# Shaping a minibinder for a RimJ/RimL acetyltransferase

The target is a RimJ/RimL family protein N-acetyltransferase from Chitinophagaceae.

Target sequence: MPSCLHRMAFFMTMNEYLFSSDRLLFRQFTIDDAALIHEMNSHSLVLKYVHELPSTPESALTRLQNSILPHYQQYGYGRWAVYLKESNSFIGWCGLKYRAERKETDLGYRFMPSYWGKGFATEAAITCLQYGLHKLQLNRITATAHIENIASLRILEKCGMQYLHNDKVDNCPVKCFEIFRSA

Starting binder: ELTEEEKAYIRRKIIKRGLGRYMDPGTDLDSFSDERLLDVFLQLYNAEDDADDPQAQRLAAAAAAVSSR

Modelled complex:
Amino acid sequence: MPSCLHRMAFFMTMNEYLFSSDRLLFRQFTIDDAALIHEMNSHSLVLKYVHELPSTPESALTRLQNSILPHYQQYGYGRWAVYLKESNSFIGWCGLKYRAERKETDLGYRFMPSYWGKGFATEAAITCLQYGLHKLQLNRITATAHIENIASLRILEKCGMQYLHNDKVDNCPVKCFEIFRSA
Amino acid sequence: ELTEEEKAYIRRKIIKRGLGRYMDPGTDLDSFSDERLLDVFLQLYNAEDDADDPQAQRLAAAAAAVSSR
């Protein structure tokens, strides 16, 4: 009796989410989500290891209009809004961005500090890697992290990504990682 | 700002979690400034699950409140 299958399909479609993990739900951002992006990028702890100016409502909307939303249309994937199933709260973003100058698809994530300490970043990153490699059939995903961003380095290691080499991005020393779809 | 007890706690968490492998060889944790220790602690807190560690939760909450001003 396939009653369990019907319930699983219902959860995925009813909540407007593309995919999920044990505790997290993932959806595309929409034009109405500028406030979420603004709020997340207003935390100084979030910006500490990112070379970005503090967010404004205008810059958050610009990022949606000029980067996030077009990326979905052009590539069929991108940075996804992450929600906690238990509370239906927005907790951050995690996803994949194509870097045309490198011809690489890059994993990235940011989570609001009130949701740190609970393993959510690692769970989200693993889920996005699995989705990209197996559902989207991407051959290879890369990631970079500043050499002093130990949090990101540890998350990438826990995701099973392999160290590749060091590099410089925007005059910042980084470590570069990669992972391939197995079999 | 960080008490000696807090610094010792942070150093123990760095060692327990094996974070030395992400640092330069021969790194001396006792030489870290309070700012550097706190930074490494917050990065560890971001990357780990400390649901059963109320001292970690309290320290992280206090550090986040200062940074959000």

All structures and outcomes here are computed predictions, untested by experiment.

## The second helix and its neighbors

Round 1. Binder L42, in the second helix, only grazes target L45 and W116. What does L42G do?

Prediction: It ranks worse, and the variant cannot be placed reliably on the target. Glycine may weaken the helix as well as remove a nonpolar surface.

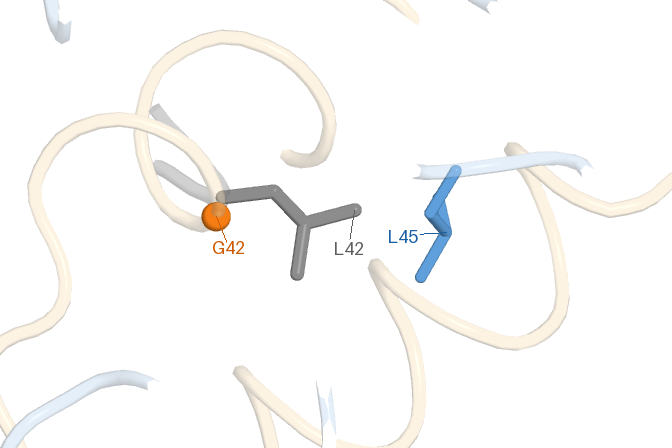
L42G overlaid on the earlier pose, with the old side chain in gray, the new residue in orange and target L45 in blue. Dashes in these pictures mark polar contacts in a single prediction; only those that persist from model to model count as bonds in the text.

Round 2. In the third helix, binder S67 rests against target L45, and its backbone hydrogen-bonds to target S44. How does S67D fare?

Prediction: About the same, so serine stays. Aspartate contacts the same partners, and its charge apparently adds little.

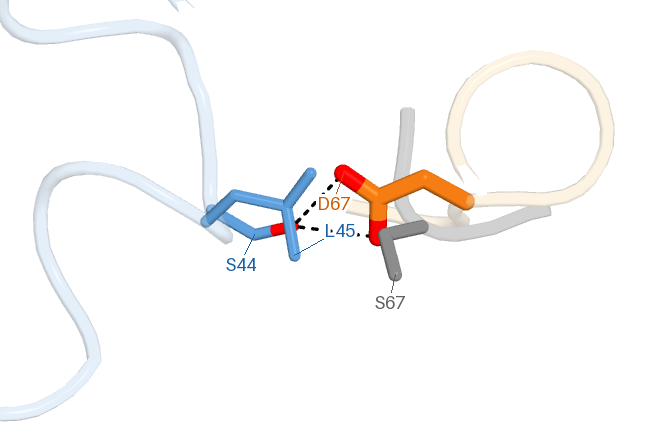
S67D beside target S44 and L45.

Round 3. Binder loop residue E48 forms salt bridges with target R154 and K158, and backbone hydrogen bonds with target K118 and G119. What if E48K reverses its charge?

Prediction: A loss, with no dependable pose. The target's positive side chains probably repel lysine.

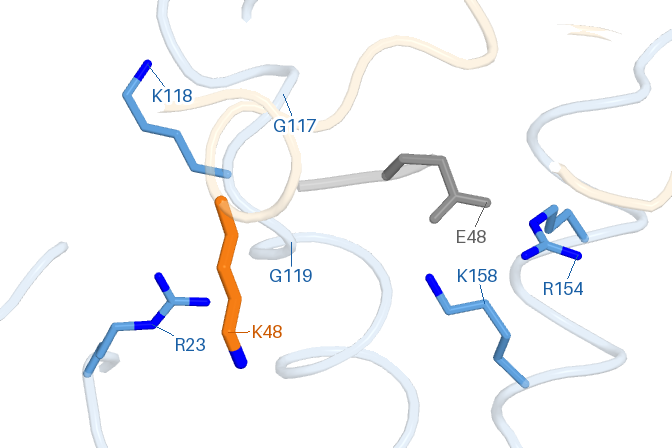
E48K overlaid on the earlier pose, near target K118, G119, R154 and K158.

Round 4. How does an uncharged ring, E48Y, compare with that salt-bridging glutamate?

Prediction: It ranks worse, and its placement is also uncertain. Together, the two replacements suggest that the negative charge itself matters.

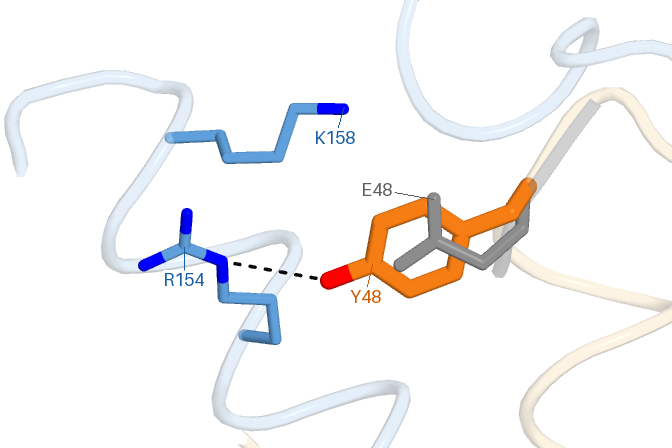
E48Y with target R154 and K158.

Round 5. Binder N46, in the second helix, hydrogen-bonds to target W116 and lies against it and target A151. What follows when N46Q lengthens the side chain?

Prediction: A large gain makes this the running best. Glutamine touches both partners without the hydrogen bond. Binder L42 now meets target W116, and binder A51 reaches target G117 and K118, while binder M23 and D39 let go of target I150 and Y49, respectively. The longer amide may let the helix settle more favorably.

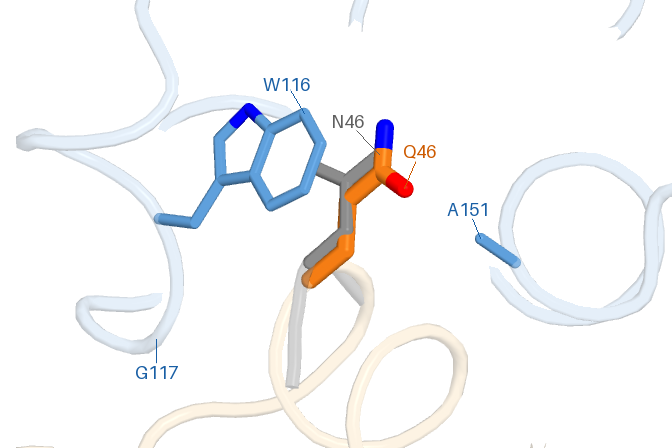
N46Q among target W116, G117 and A151.

## The flanking loops and third helix

Round 6. Binder loop residue R21 forms a salt bridge with target E157 but sits near the positive target R154. Where does R21H rank?

Prediction: Roughly level, so arginine remains. Histidine touches and hydrogen-bonds to target E157, while binder L19 leaves target I150. Reduced repulsion may offset the lost salt bridge.

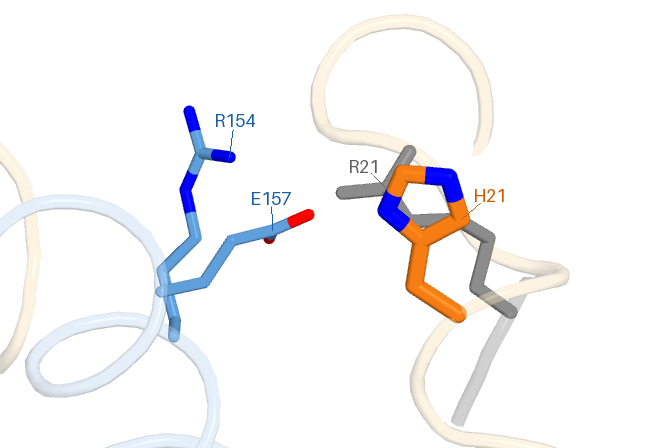
R21H near target R154 and E157.

Round 7. Binder A64, in the third helix, scarcely reaches target L45. What comes of the bulkier A64I?

Prediction: It ranks better and becomes the running best. Isoleucine reaches target P113, probably covering more nonpolar surface. Binder S67 settles against target L45 and binder R17 is no longer near the like-charged target R154, though binder A51 loses its packing with target K118.

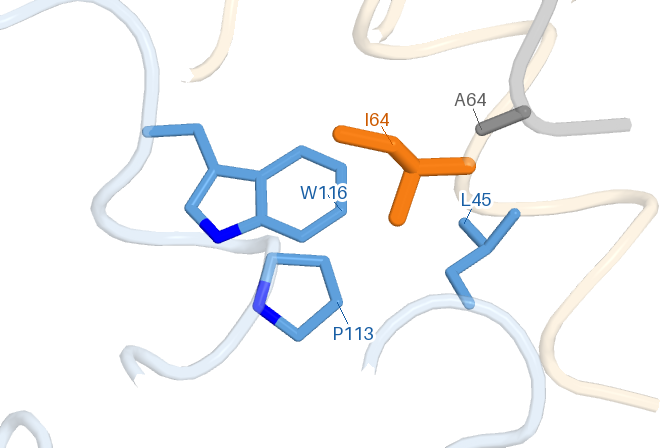
A64I with target L45, P113 and W116.

Round 8. Binder S67 leans on target L45. Does adding a methyl group through S67T matter?

Prediction: The rank hardly moves, and serine stays. Threonine makes the same contact, perhaps with too little added nonpolar surface to count.

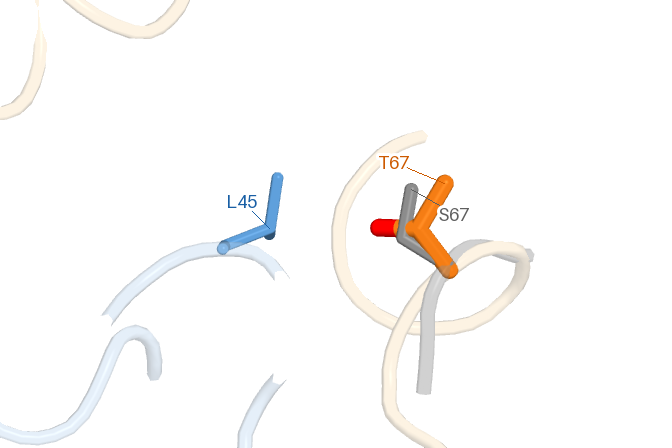
S67T next to target L45.

Round 9. Binder D49, in the loop after the second helix, lies against target K118. What is the effect of D49S?

Prediction: No clear change, so aspartate is retained. Serine hydrogen-bonds to the backbone of target G119 instead, amid several shifts in neighboring contacts. Negative charge appears dispensable here.

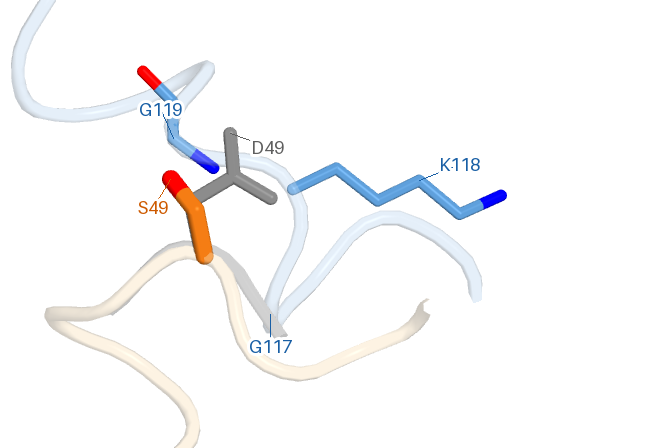
D49S alongside target G117, K118 and G119.

Round 10. Binder R21 still sits between attraction to target E157 and repulsion from target R154. How does the aromatic R21F compare?

Prediction: Essentially a tie, and arginine stays. Phenylalanine meets target E157, Y163 and F177, but binder Y22 loses its hold on target E157. These changes may cancel.

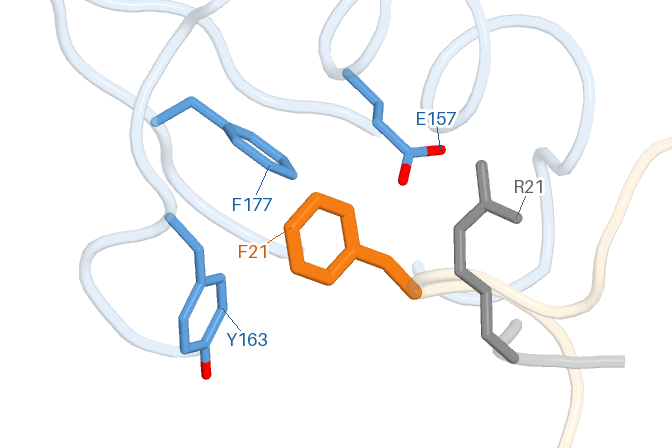
R21F with target E157, Y163 and F177, the earlier binder overlaid on the new pose.

Round 11. Binder S67 offers target L45 a small polar side chain. What happens with S67L?

Prediction: A gain, carried forward in the running best. Leucine touches the same partner, probably making a better hydrophobic match than serine, aspartate or threonine. Elsewhere, binder L44 replaces binder L19 against target I150, and binder Q43 leaves target A151.

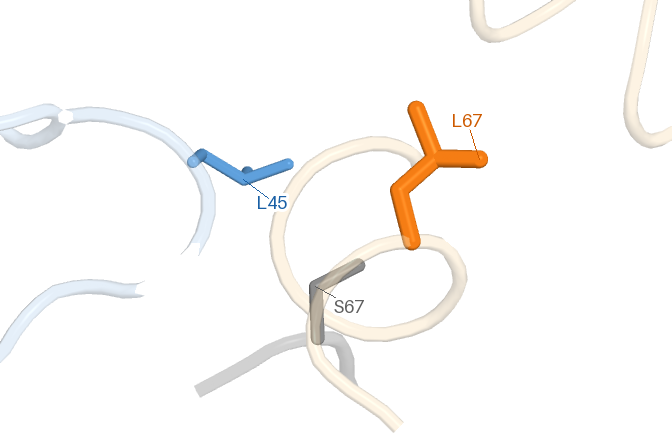
S67L beside target L45, the earlier binder overlaid on the new pose.

## Around target W116, L45 and A151

Round 12. Binder Y45, in the second helix, rests on target W116 and G117. What does Y45S bring?

Prediction: A large loss. Serine makes a backbone hydrogen bond with target G117, but the ring's packing disappears, and binder Q43 loses its hydrogen bond to target Y49. New contacts elsewhere seemingly cannot replace the broad aromatic surface.

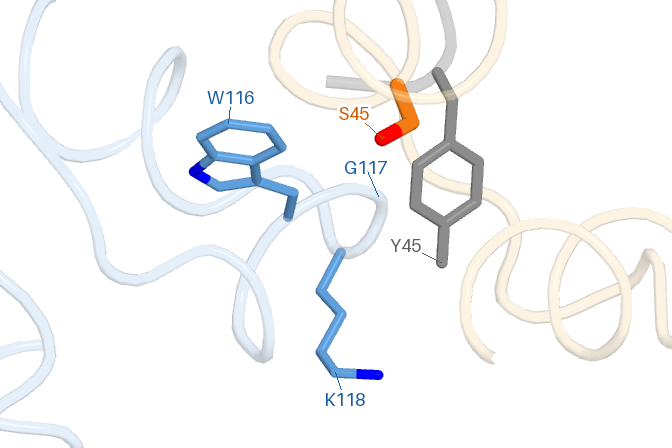
Y45S near target W116, G117 and K118.

Round 13. Binder L67 sits against target L45. How does the larger L67Y fare there?

Prediction: It ranks worse, so leucine stays. Tyrosine keeps the contact, but binder L42 and L44 lose target W116 and I150, respectively, while binder L19 and Q43 regain contacts. The ring may shift how the binder sits.

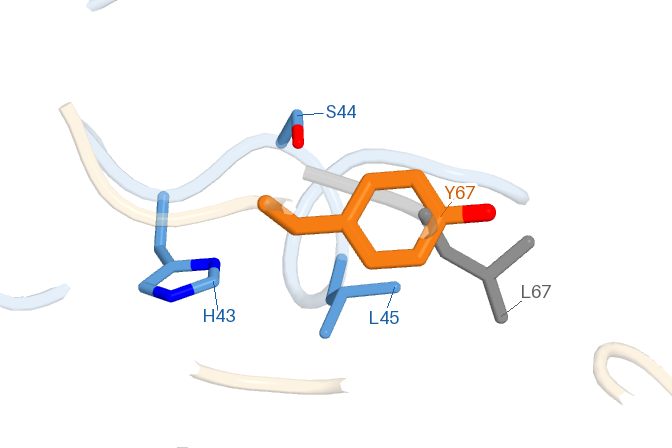
L67Y with target H43, S44 and L45, the earlier binder overlaid on the new pose.

Round 14. Binder A47 ends the second helix among target A151, R154 and I155, its backbone hydrogen-bonded to target K158. What results from A47L?

Prediction: It ranks far worse. Leucine still touches target A151 and I155 but loses the other two partners. The space probably cannot take a larger side chain without displacing the backbone.

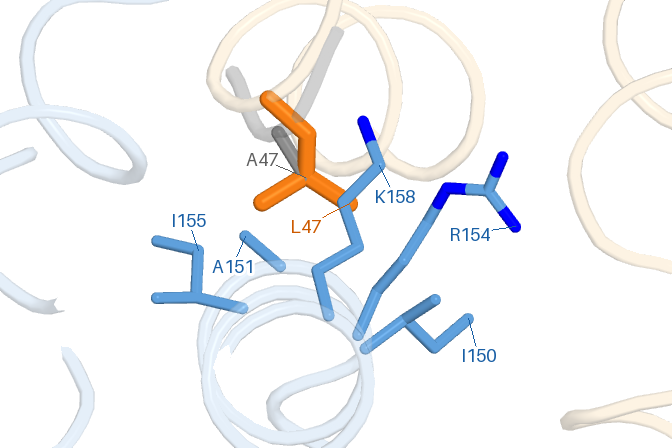
A47L among target I150, A151, R154, I155 and K158.

Round 15. Binder D49 now lies along target K118 and G119. What if D49G removes its side chain?

Prediction: A loss. Glycine only brushes the target loop, and among other shifts, binder E48 loses its backbone hydrogen bond with target K118. Since serine is tolerated in round 9, added flexibility is a likelier cause than lost charge.

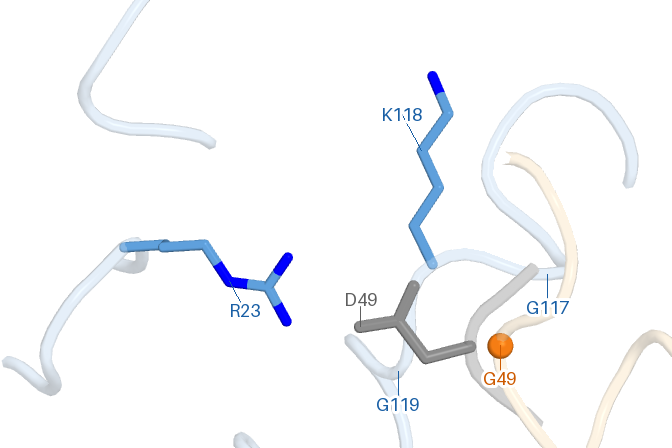
D49G near target R23, G117, K118 and G119.

Round 16. In the running best, binder L42 rests against target W116. How does L42G rank in this setting?

Prediction: Far worse. Glycine hardly reaches the tryptophan. The loss exceeds that of round 1, plausibly because a fuller contact is now removed on top of any cost to the helix.

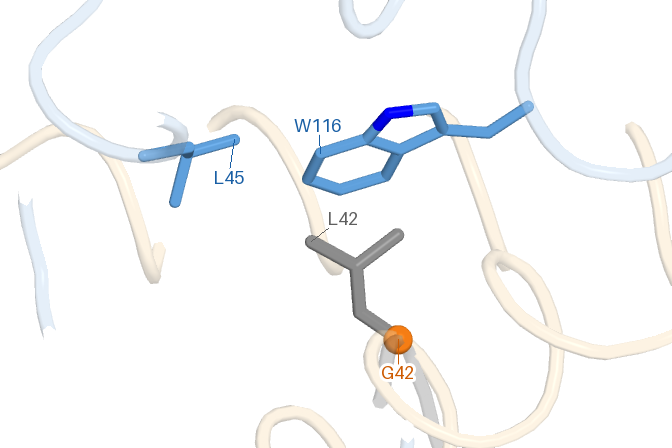
L42G with target L45 and W116.

## The whole interface

The overall best design carries N46Q, A64I and S67L. It ranks far better than the start, and its interface is predicted with confidence.

Final binder: ELTEEEKAYIRRKIIKRGLGRYMDPGTDLDSFSDERLLDVFLQLYQAEDDADDPQAQRLAAAAIAVLSR

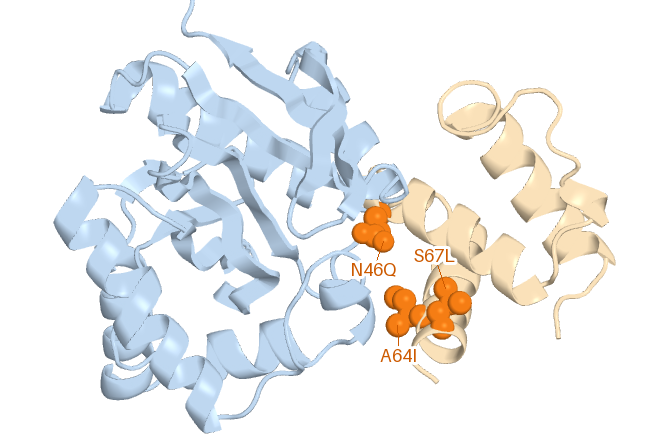
The final complex, with the target in pale blue, the binder in pale orange and the side chains from N46Q, A64I and S67L as orange spheres.

Around target W116, the predictions favor a binder helix presenting leucine at 42, an aromatic ring at 45 and glutamine at 46. A small alanine at 47 fits beside target A151 and I155, and a negative side chain at 48 pairs with target R154 and K158. Aliphatic side chains at binder positions 64 and 67 suit the nonpolar patch of target L45 and P113.

Binder Y22, Q43 and L44 against target I150, and binder D39 paired with target K48, also support the modelled interface, though no round varies them. Binder position 21 tolerates histidine or phenylalanine, and 49 tolerates serine.

The predictions argue against glycine at binder positions 42 and 49, serine at 45, leucine's bulk at 47, giving up the negative charge at 48, and tyrosine in place of leucine at 67.